# Shaping a minibinder against RsbRD

The target is a bacterial protein containing the N-terminal domain of the RsbT co-antagonist RsbRD. Its binding site spans helices and loops, mixing hydrophobic side chains with charged ones.

Target sequence: MTLETKLAERKEELSEKWADLILQTYPKETQKIWGRQKDRFQNPVGAAIVEATRELLELIIQWQDADKIAAELDRLIRIRSVQDFTPSQAISFVFLLKKLFRDEFFSTMKADGALEDLLRFEAKIDNLAMMSFDIYSKGREQIFRLRVDEVKRAQSSLLRKAGLVADVTVEPSTD

Starting minibinder, 64 residues: SKLKRQLFLTLLIVMEEEIEKSPGFDIEEILRRAFSPDFDPEEFEKEVKFPKRFREYAEKVLNQ

Predicted starting complex, target first:
């Protein structure tokens, strides 16, 4: 039985385990508010994470649609980017998938003489990590741009009240 | 507090598409204000009339 077939048979279980590992990376206070293990996926945050891991796992098994894979990675990365995570912490969810696969399949695949299939699939996970780094960098720049734009708008309003000409590219608000 | 701010921002991001589809919402303006240094999620939730489903989860977050 191929690794992809084993993954497809356990897709729902594995997607929930992966989502749970991701939720466990958050501070304990945060985990309490999003719900305990029994109803954690009914909370909007937990639901979004498990939906993303479910879609990603399906897409990774097929490995046929890079744009859809990037979109689902983007969903997870955006959720994590508002937390006080370091860059490595924010994208660490990709390496949790590698850990999950080793915990679930290493012993049986070693016994079956099929470890090469696991290693080949881990190369796909490495590609997800590289994609996640690029997506994170772009997403963080977008968030930073939003903060700079808000400061610019506040400064333009202040300068206009003081009778000074502000940014020519921004129309000052009336009032 | 810092915790309430992070939880509220997370909820906004997670429900962004649902909020954007509601008539009369400017999601870019909402996000811009939410990322400002003086953001207060309790005042913001009272000021913006978010969709009912968002308000139900926001209330749980803000009553921590």
């Amino acid at each position: 039985m191929t690794l992809e077939t084993k993954l497809a048979e356990r897709k729902e279980e594995l997607s929930e385990k992966w989502a749970d590992l991701i939720l466990q990376t958050y501070p304990k206070e945060t985990q309490k508010i999003w719900g305990r293990q029994k109803d954690r996926f009914q909370n909007p945050v937990g639901a979004a994470i498990v939906e993303a891991t479910r879609e990603l796992l399906e897409l990774i098994i097929q490995w046929q649609d890079a744009d859809k894979i990037a979109a689902e990675l983007d969903r997870l990365i955006r959720i994590r980017s508002v937390q006080d995570f370091t860059p490595s912490q924010a994208i660490s969810f990709v390496f949790l998938l590698k850990k999950l696969f080793r915990d679930e399949f290493f012993s049986t695949m070693k016994a079956d003489g099929a470890l090469e299939d696991l290693l080949r699939f881990e190369a796909k996970i490495d590609n997800l990590a590289m994609m996640s780094f690029d997506i994170y960098s772009k997403g963080r720049e977008q968030i930073f741009r939003l903060r700079v734009d808000e400061v610019k708008r506040a400064q333009s309003s202040l300068l206009r009240k003081a009778g000074l000409v502000a940014d020519v590219t921004v129309e000052p608000s009336t009032d | 507090s810092k915790l309430k701010r992070q939880l509220f921002l997370t909820l906004l991001i997670v429900m962004e598409e649902e909020i954007e589809k509601s008539p009369g919402f400017d999601i870019e303006e909402i996000l811009r204000r939410a990322f400002s240094p003086d953001f207060d999620p309790e005042e913001f939730e009272k000021e913006v009339k978010f969709p009912k489903r968002f308000r139900e989860y926001a209330e749980k977050v803000l009553n921590q």

At the outset, binder helix 1 lies against target residues including W34, V45, I79 and V82. Helix 2 reaches the target's I143 to R153 stretch, and helix 4 meets its P44. All structures and outcomes here are computed, so every verdict on binding is a prediction, not a measurement. Each round mutates the incumbent, the best binder so far.

## Round 1

What happens with I13→T in helix 1 and R32→K in helix 2? Predicted binding is reduced. Threonine still touches target R78 and I79, but offers less hydrophobic surface. Lysine trades packing against target E150 and R153 for L146, yet remains near R153's like charge. Either mutation could be responsible.

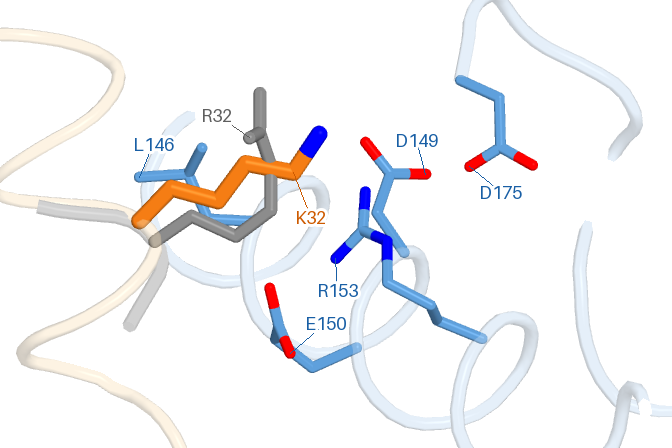
R32→K near target L146, E150 and R153, with the old side chain gray, the new one orange and target residues blue. The close-ups each come from a single predicted structure, whose polar contacts are dashed; only those that persist from model to model count as bonds in the text.

## Round 2

How do L7→M and E16→P, both in helix 1, fare? The pair is computed to be unfavorable. Methionine keeps leucine's contacts with target T30, I33 and W34. Proline forfeits the salt bridge to target R78 and may strain the helix, making it the likelier cause.

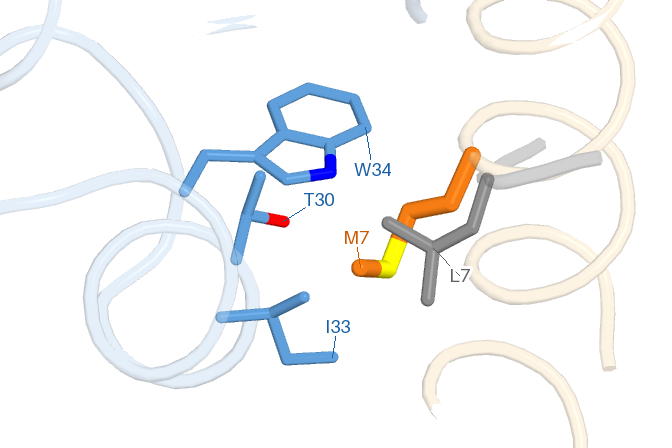
L7→M beside target T30, I33 and W34.

## Round 3

What about L9→I in helix 1 with I27→M in helix 2? Predicted binding is improved, and both carry forward. Position 9 still rests on target V82, which binder Q6 now also reaches, while some packing elsewhere is lost. Position 27 has no lasting target contact before or after. These shifts do not clearly explain the gain.

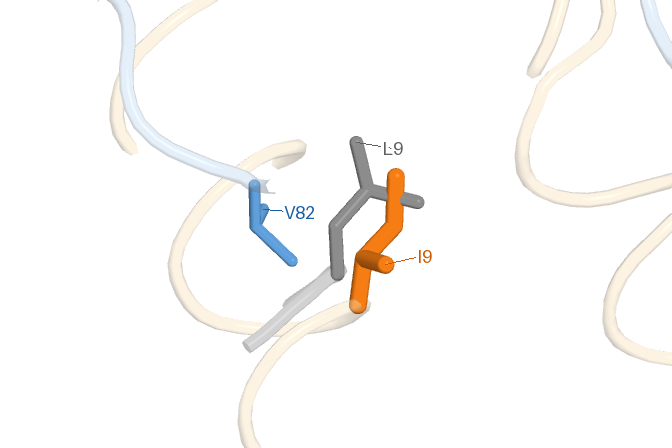
L9→I beside target V82.

## Round 4

Does F54→Y in helix 4 make a difference? It is predicted to impair binding severely. Phenylalanine has no stable target contact, and the tyrosine variant cannot be placed reliably on the target. The added hydroxyl might disturb the binder's own packing, but that is conjecture.

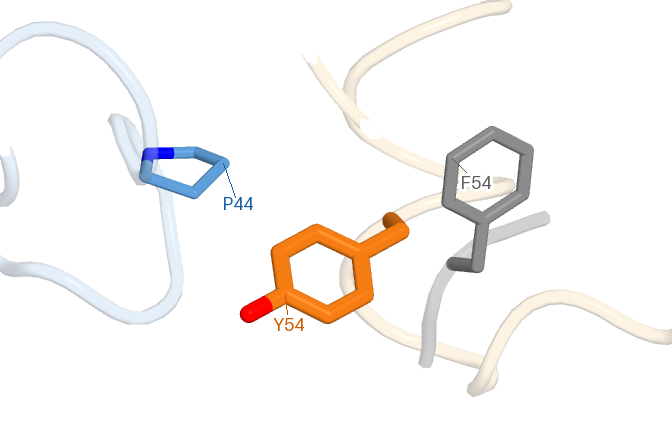
F54→Y with target P44.

## Round 5

What does Y57→L do in helix 4? It gives a better predicted binder, which becomes the incumbent. Leucine keeps the contact with target P44 and adds Q42, while binder R53 gains hydrogen bonds to the backbone of target R40 and F41. The smaller side chain plausibly lets the helix settle against this loop.

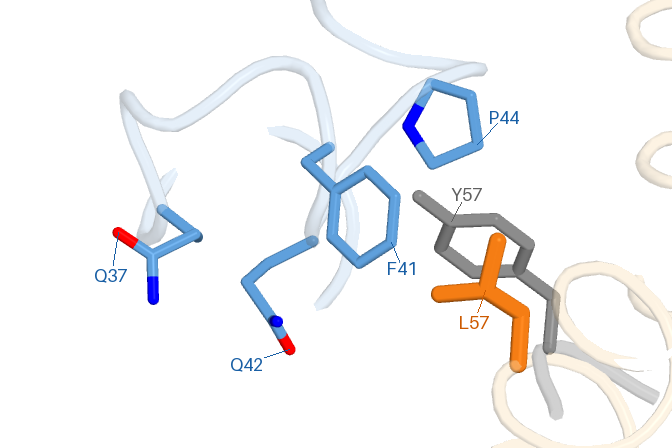
Y57→L near target F41, Q42 and P44.

## Round 6

With L57 in place, how does F54→Y fare? Predicted binding is sharply reduced. Unlike phenylalanine, tyrosine touches target R40, F41 and P44 and hydrogen-bonds to the R40 backbone. However, binder R53 loses its hydrogen bonds to that loop, and L57 leaves target Q42. The new contacts seem to displace more valuable ones.

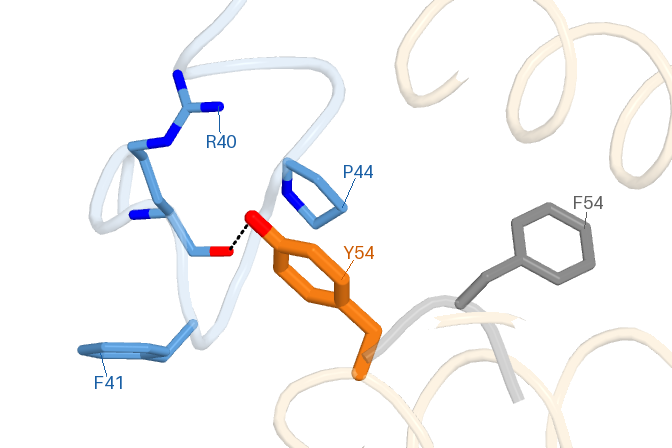
F54→Y near target R40, F41 and P44, with the old binder laid onto the new pose.

## Round 7

What follows from L7→R in helix 1 and R53→K in helix 4? The result is a far poorer predicted binder. Position 7 gives up hydrophobic contact with target I33 and W34, and lysine fails to reproduce arginine's bonds to the target's R40 and F41 backbone. The damage cannot be apportioned between them.

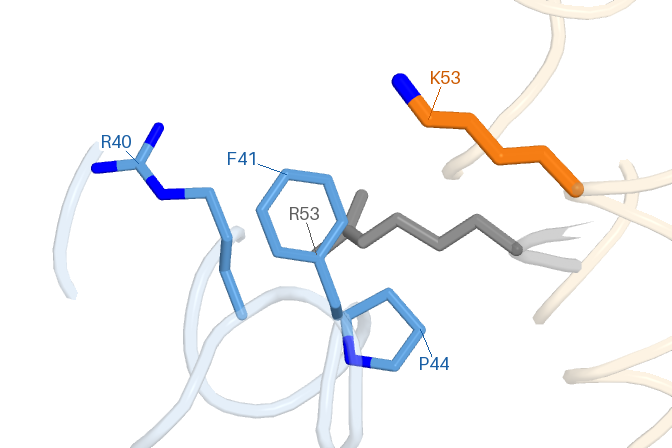
R53→K near target R40, F41 and P44.

## Round 8

What if I9→L restores the original residue in helix 1? Predicted binding is reduced. Either isomer touches target V82, but with leucine, binder Q6 loses V82, even as T10 gains a hydrogen bond to target Q83. This lone mutation shows that isoleucine is favored here, perhaps because its branching suits the neighboring packing.

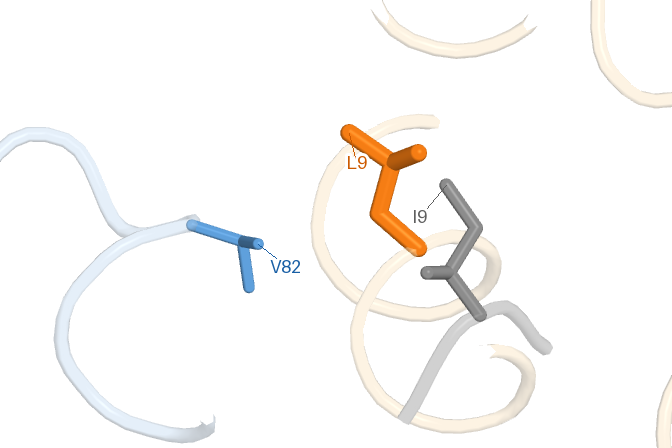
I9→L beside target V82.

## Round 9

How do E45→F in helix 3 and L57→F in helix 4 perform? Together they are predicted to impair binding. Position 45 engages the target in neither form. F57 still meets target Q42 and P44, but hydrogen bonds from binder R53 to target F41 and from binder K60 to target Q42 disappear.

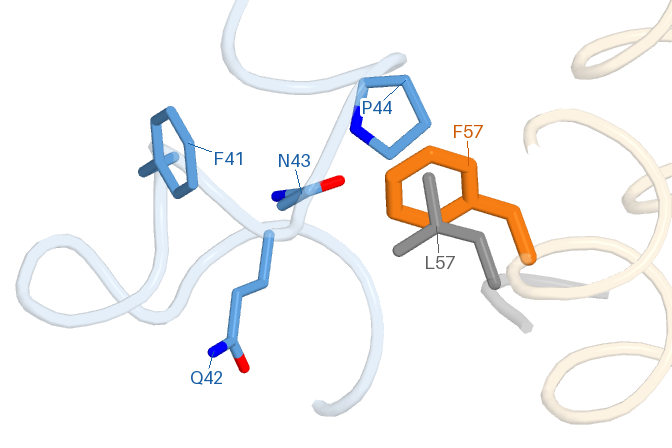
L57→F among target F41, Q42, N43 and P44.

## Round 10

Where do I9→Y in helix 1 and K60→H in helix 4 lead? They are computed to be strongly unfavorable. Tyrosine stays against target V82, but binder Q6 loses its contact there. Histidine, shorter than lysine, drops the hydrogen bond to target Q42. Both losses may matter.

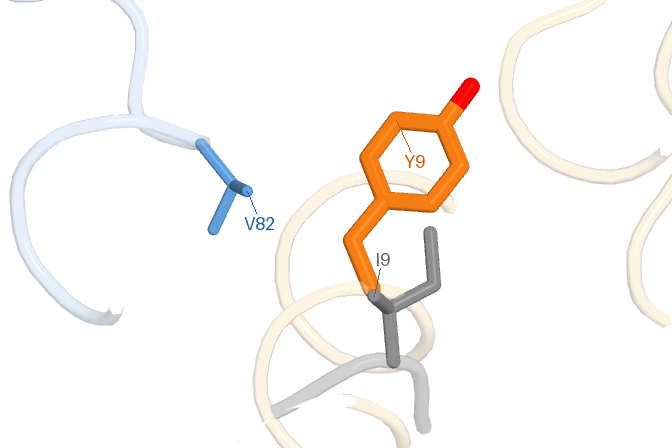
I9→Y beside target V82.

## Round 11

What of L11→K in helix 1 with Q64→F at the binder's tail? Predicted binding is greatly reduced. In the incumbent, L11 only grazes target P44 and V45, and Q64 lies against target I33. The variant has no dependable docked arrangement. A charge beside a hydrophobic patch could be costly, though the tail may contribute too.

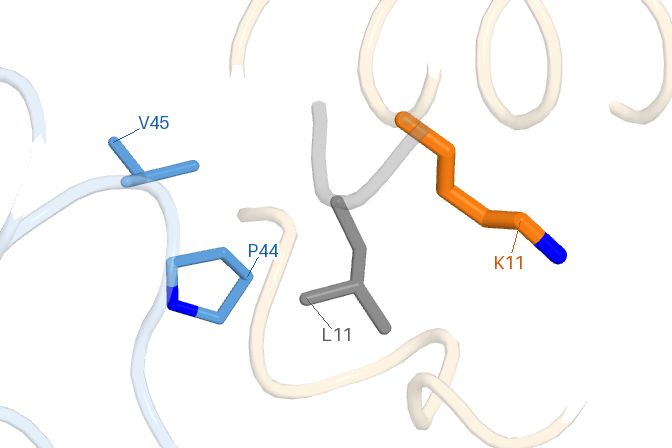
L11→K with target P44 and V45.

## Round 12

And L57→F by itself? This is a poorer predicted binder. The ring adds target F41 to leucine's Q42 and P44 contacts, yet binder R53 and K60 again lose their respective hydrogen bonds to target F41 and Q42. Extra bulk on helix 4 apparently comes at its neighbors' expense.

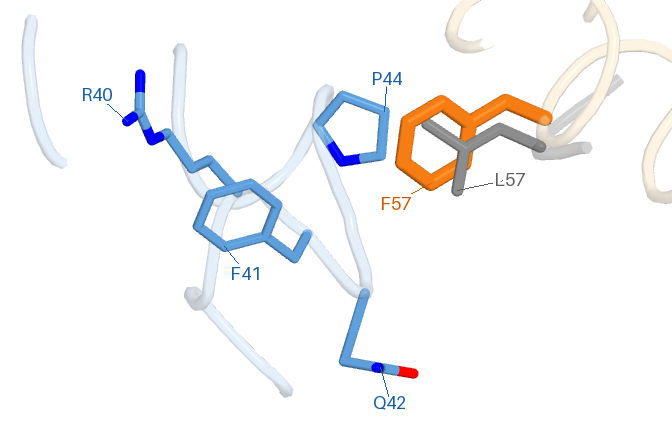
L57→F among target R40, F41, Q42 and P44.

## Round 13

How does helix 1 respond to T10→Y? The mutation is predicted to impair binding heavily. Tyrosine retains target W34 and V45, reaches I79 and V82, and hydrogen-bonds to Q83. Meanwhile binder K2, Q6 and L7 lose packing against target D84, Q83 and W34, respectively, suggesting that the large ring displaces the start of the helix.

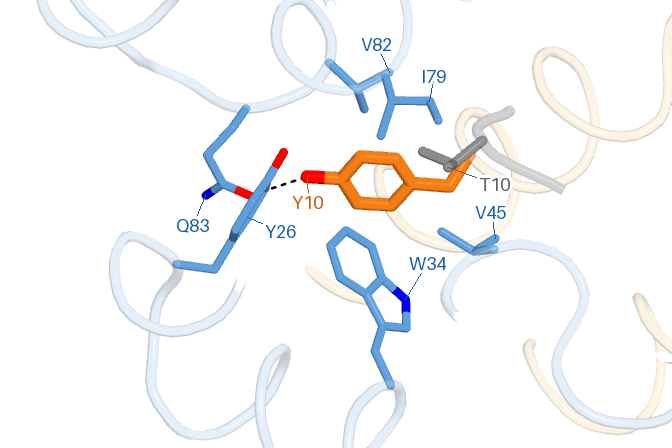
T10→Y among target W34, V45, I79, V82 and Q83.

## Round 14

What comes of E16→Y in helix 1 and R32→Y in helix 2? Predicted binding is reduced. Y32 keeps the contact with target L146 and gains a hydrogen bond to R153, but Y16 surrenders the salt bridge to target R78. That loss may outweigh the gain, though neither mutation is tested alone.

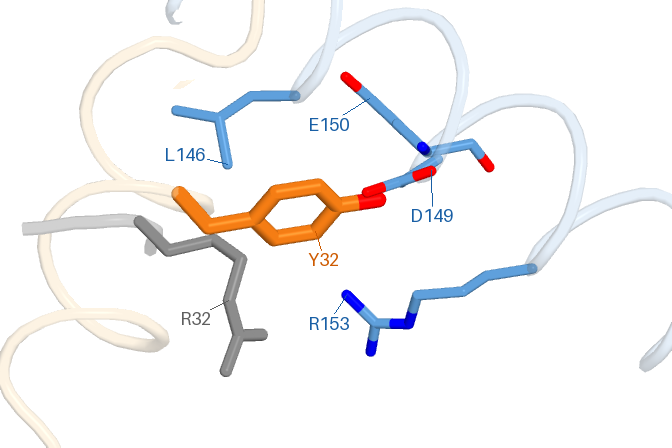
R32→Y near target L146, D149, E150 and R153.

## Round 15

What is the effect of I13→K in helix 1? It yields a much poorer predicted binder. Isoleucine lies against target R78, whereas the lysine variant has no trustworthy placement. Repulsion between the positive side chains, together with lost hydrophobic packing, is a reasonable guess at the cause.

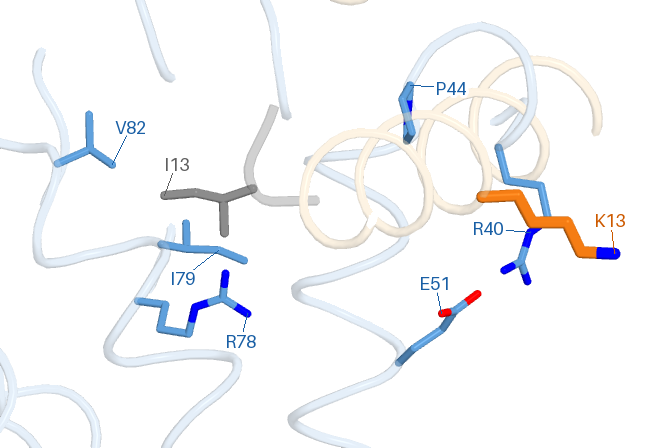
I13→K near target R78, I79 and V82, with the variant laid onto the earlier design's pose.

## Round 16

How does I9→Y in helix 1 combine with R53→Y in helix 4? The combination is computed to be highly unfavorable. Y9 holds on to target V82 while binder Q6 again loses it. Y53 keeps neither arginine's packing against target F41 nor its bonds to the loop backbone. Their separate costs are unknown.

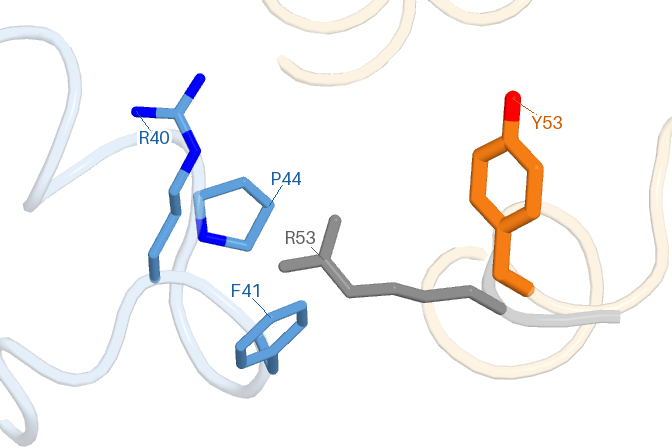
R53→Y near target R40, F41 and P44.

## Round 17

Do E16→D in helix 1 and L57→M in helix 4 shift the balance? Predicted binding is reduced. Aspartate preserves the salt bridge to target R78, and methionine adds target F41 to leucine's contacts. As with F57, though, binder R53 loses its hydrogen bond to target F41, which may account for the decline.

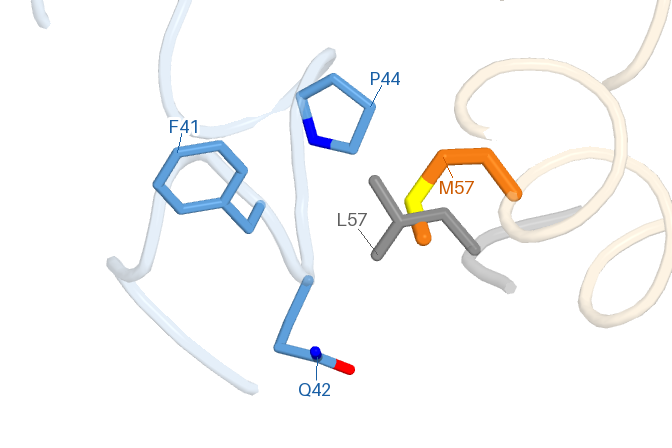
L57→M near target F41, Q42 and P44.

## Round 18

What do E20→K in helix 1 and F35→Y in helix 2 bring? Predicted binding is improved, and both enter the incumbent. Where F35 only brushes target V82, Y35 lies against target I143 and makes a backbone hydrogen bond with R147. Position 20 has no persistent target contact either way, but its charge reversal could still contribute.

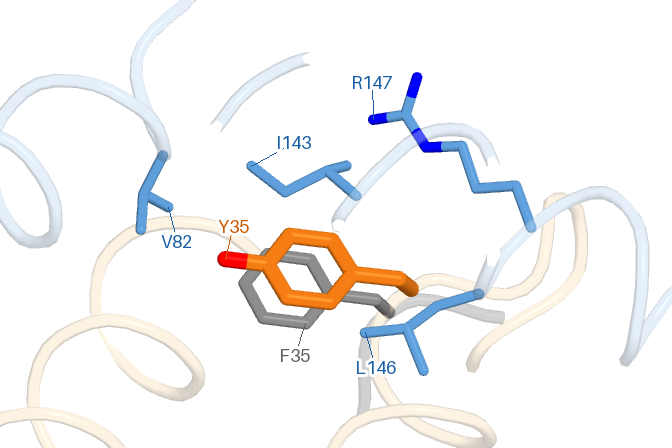
F35→Y among target V82, I143, L146 and R147.

## What the target asks of a binder

The best design carries L9→I, E20→K, I27→M, F35→Y and Y57→L, and is a far better predicted binder than the start.

Final sequence: SKLKRQLFITLLIVMEEEIKKSPGFDMEEILRRAYSPDFDPEEFEKEVKFPKRFRELAEKVLNQ

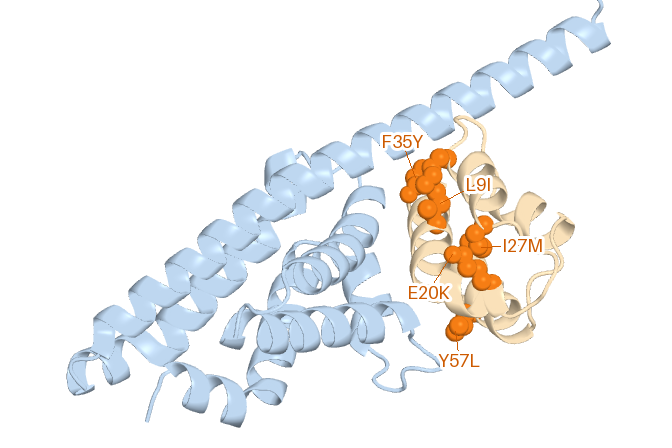
The final complex, with the target pale blue, the binder pale orange and side chains that differ from the start as orange spheres.

Along helix 1, the predictions favor modestly sized side chains against the target's hydrophobic surface: isoleucine at 9 and 13, and threonine at 10. Binder L7 and V14 extend that packing, flanked by salt bridges from K2 to target D84 and from E16 to target R78, though none of these is tested alone.

On helix 4, they favor leucine at 57 and phenylalanine at 54, which appear to leave R53 and K60 free to hydrogen-bond to the target's R40 to Q42 loop. On helix 2, tyrosine at 35 against target I143 is favored, at least in company with K20.

The predictions argue against tyrosine at 10 or 54, aromatic rings at 57, and positive charge at 13 and possibly at 7 and 11. Above all, they disfavor side chains that gain contacts of their own while stripping away those of their neighbors.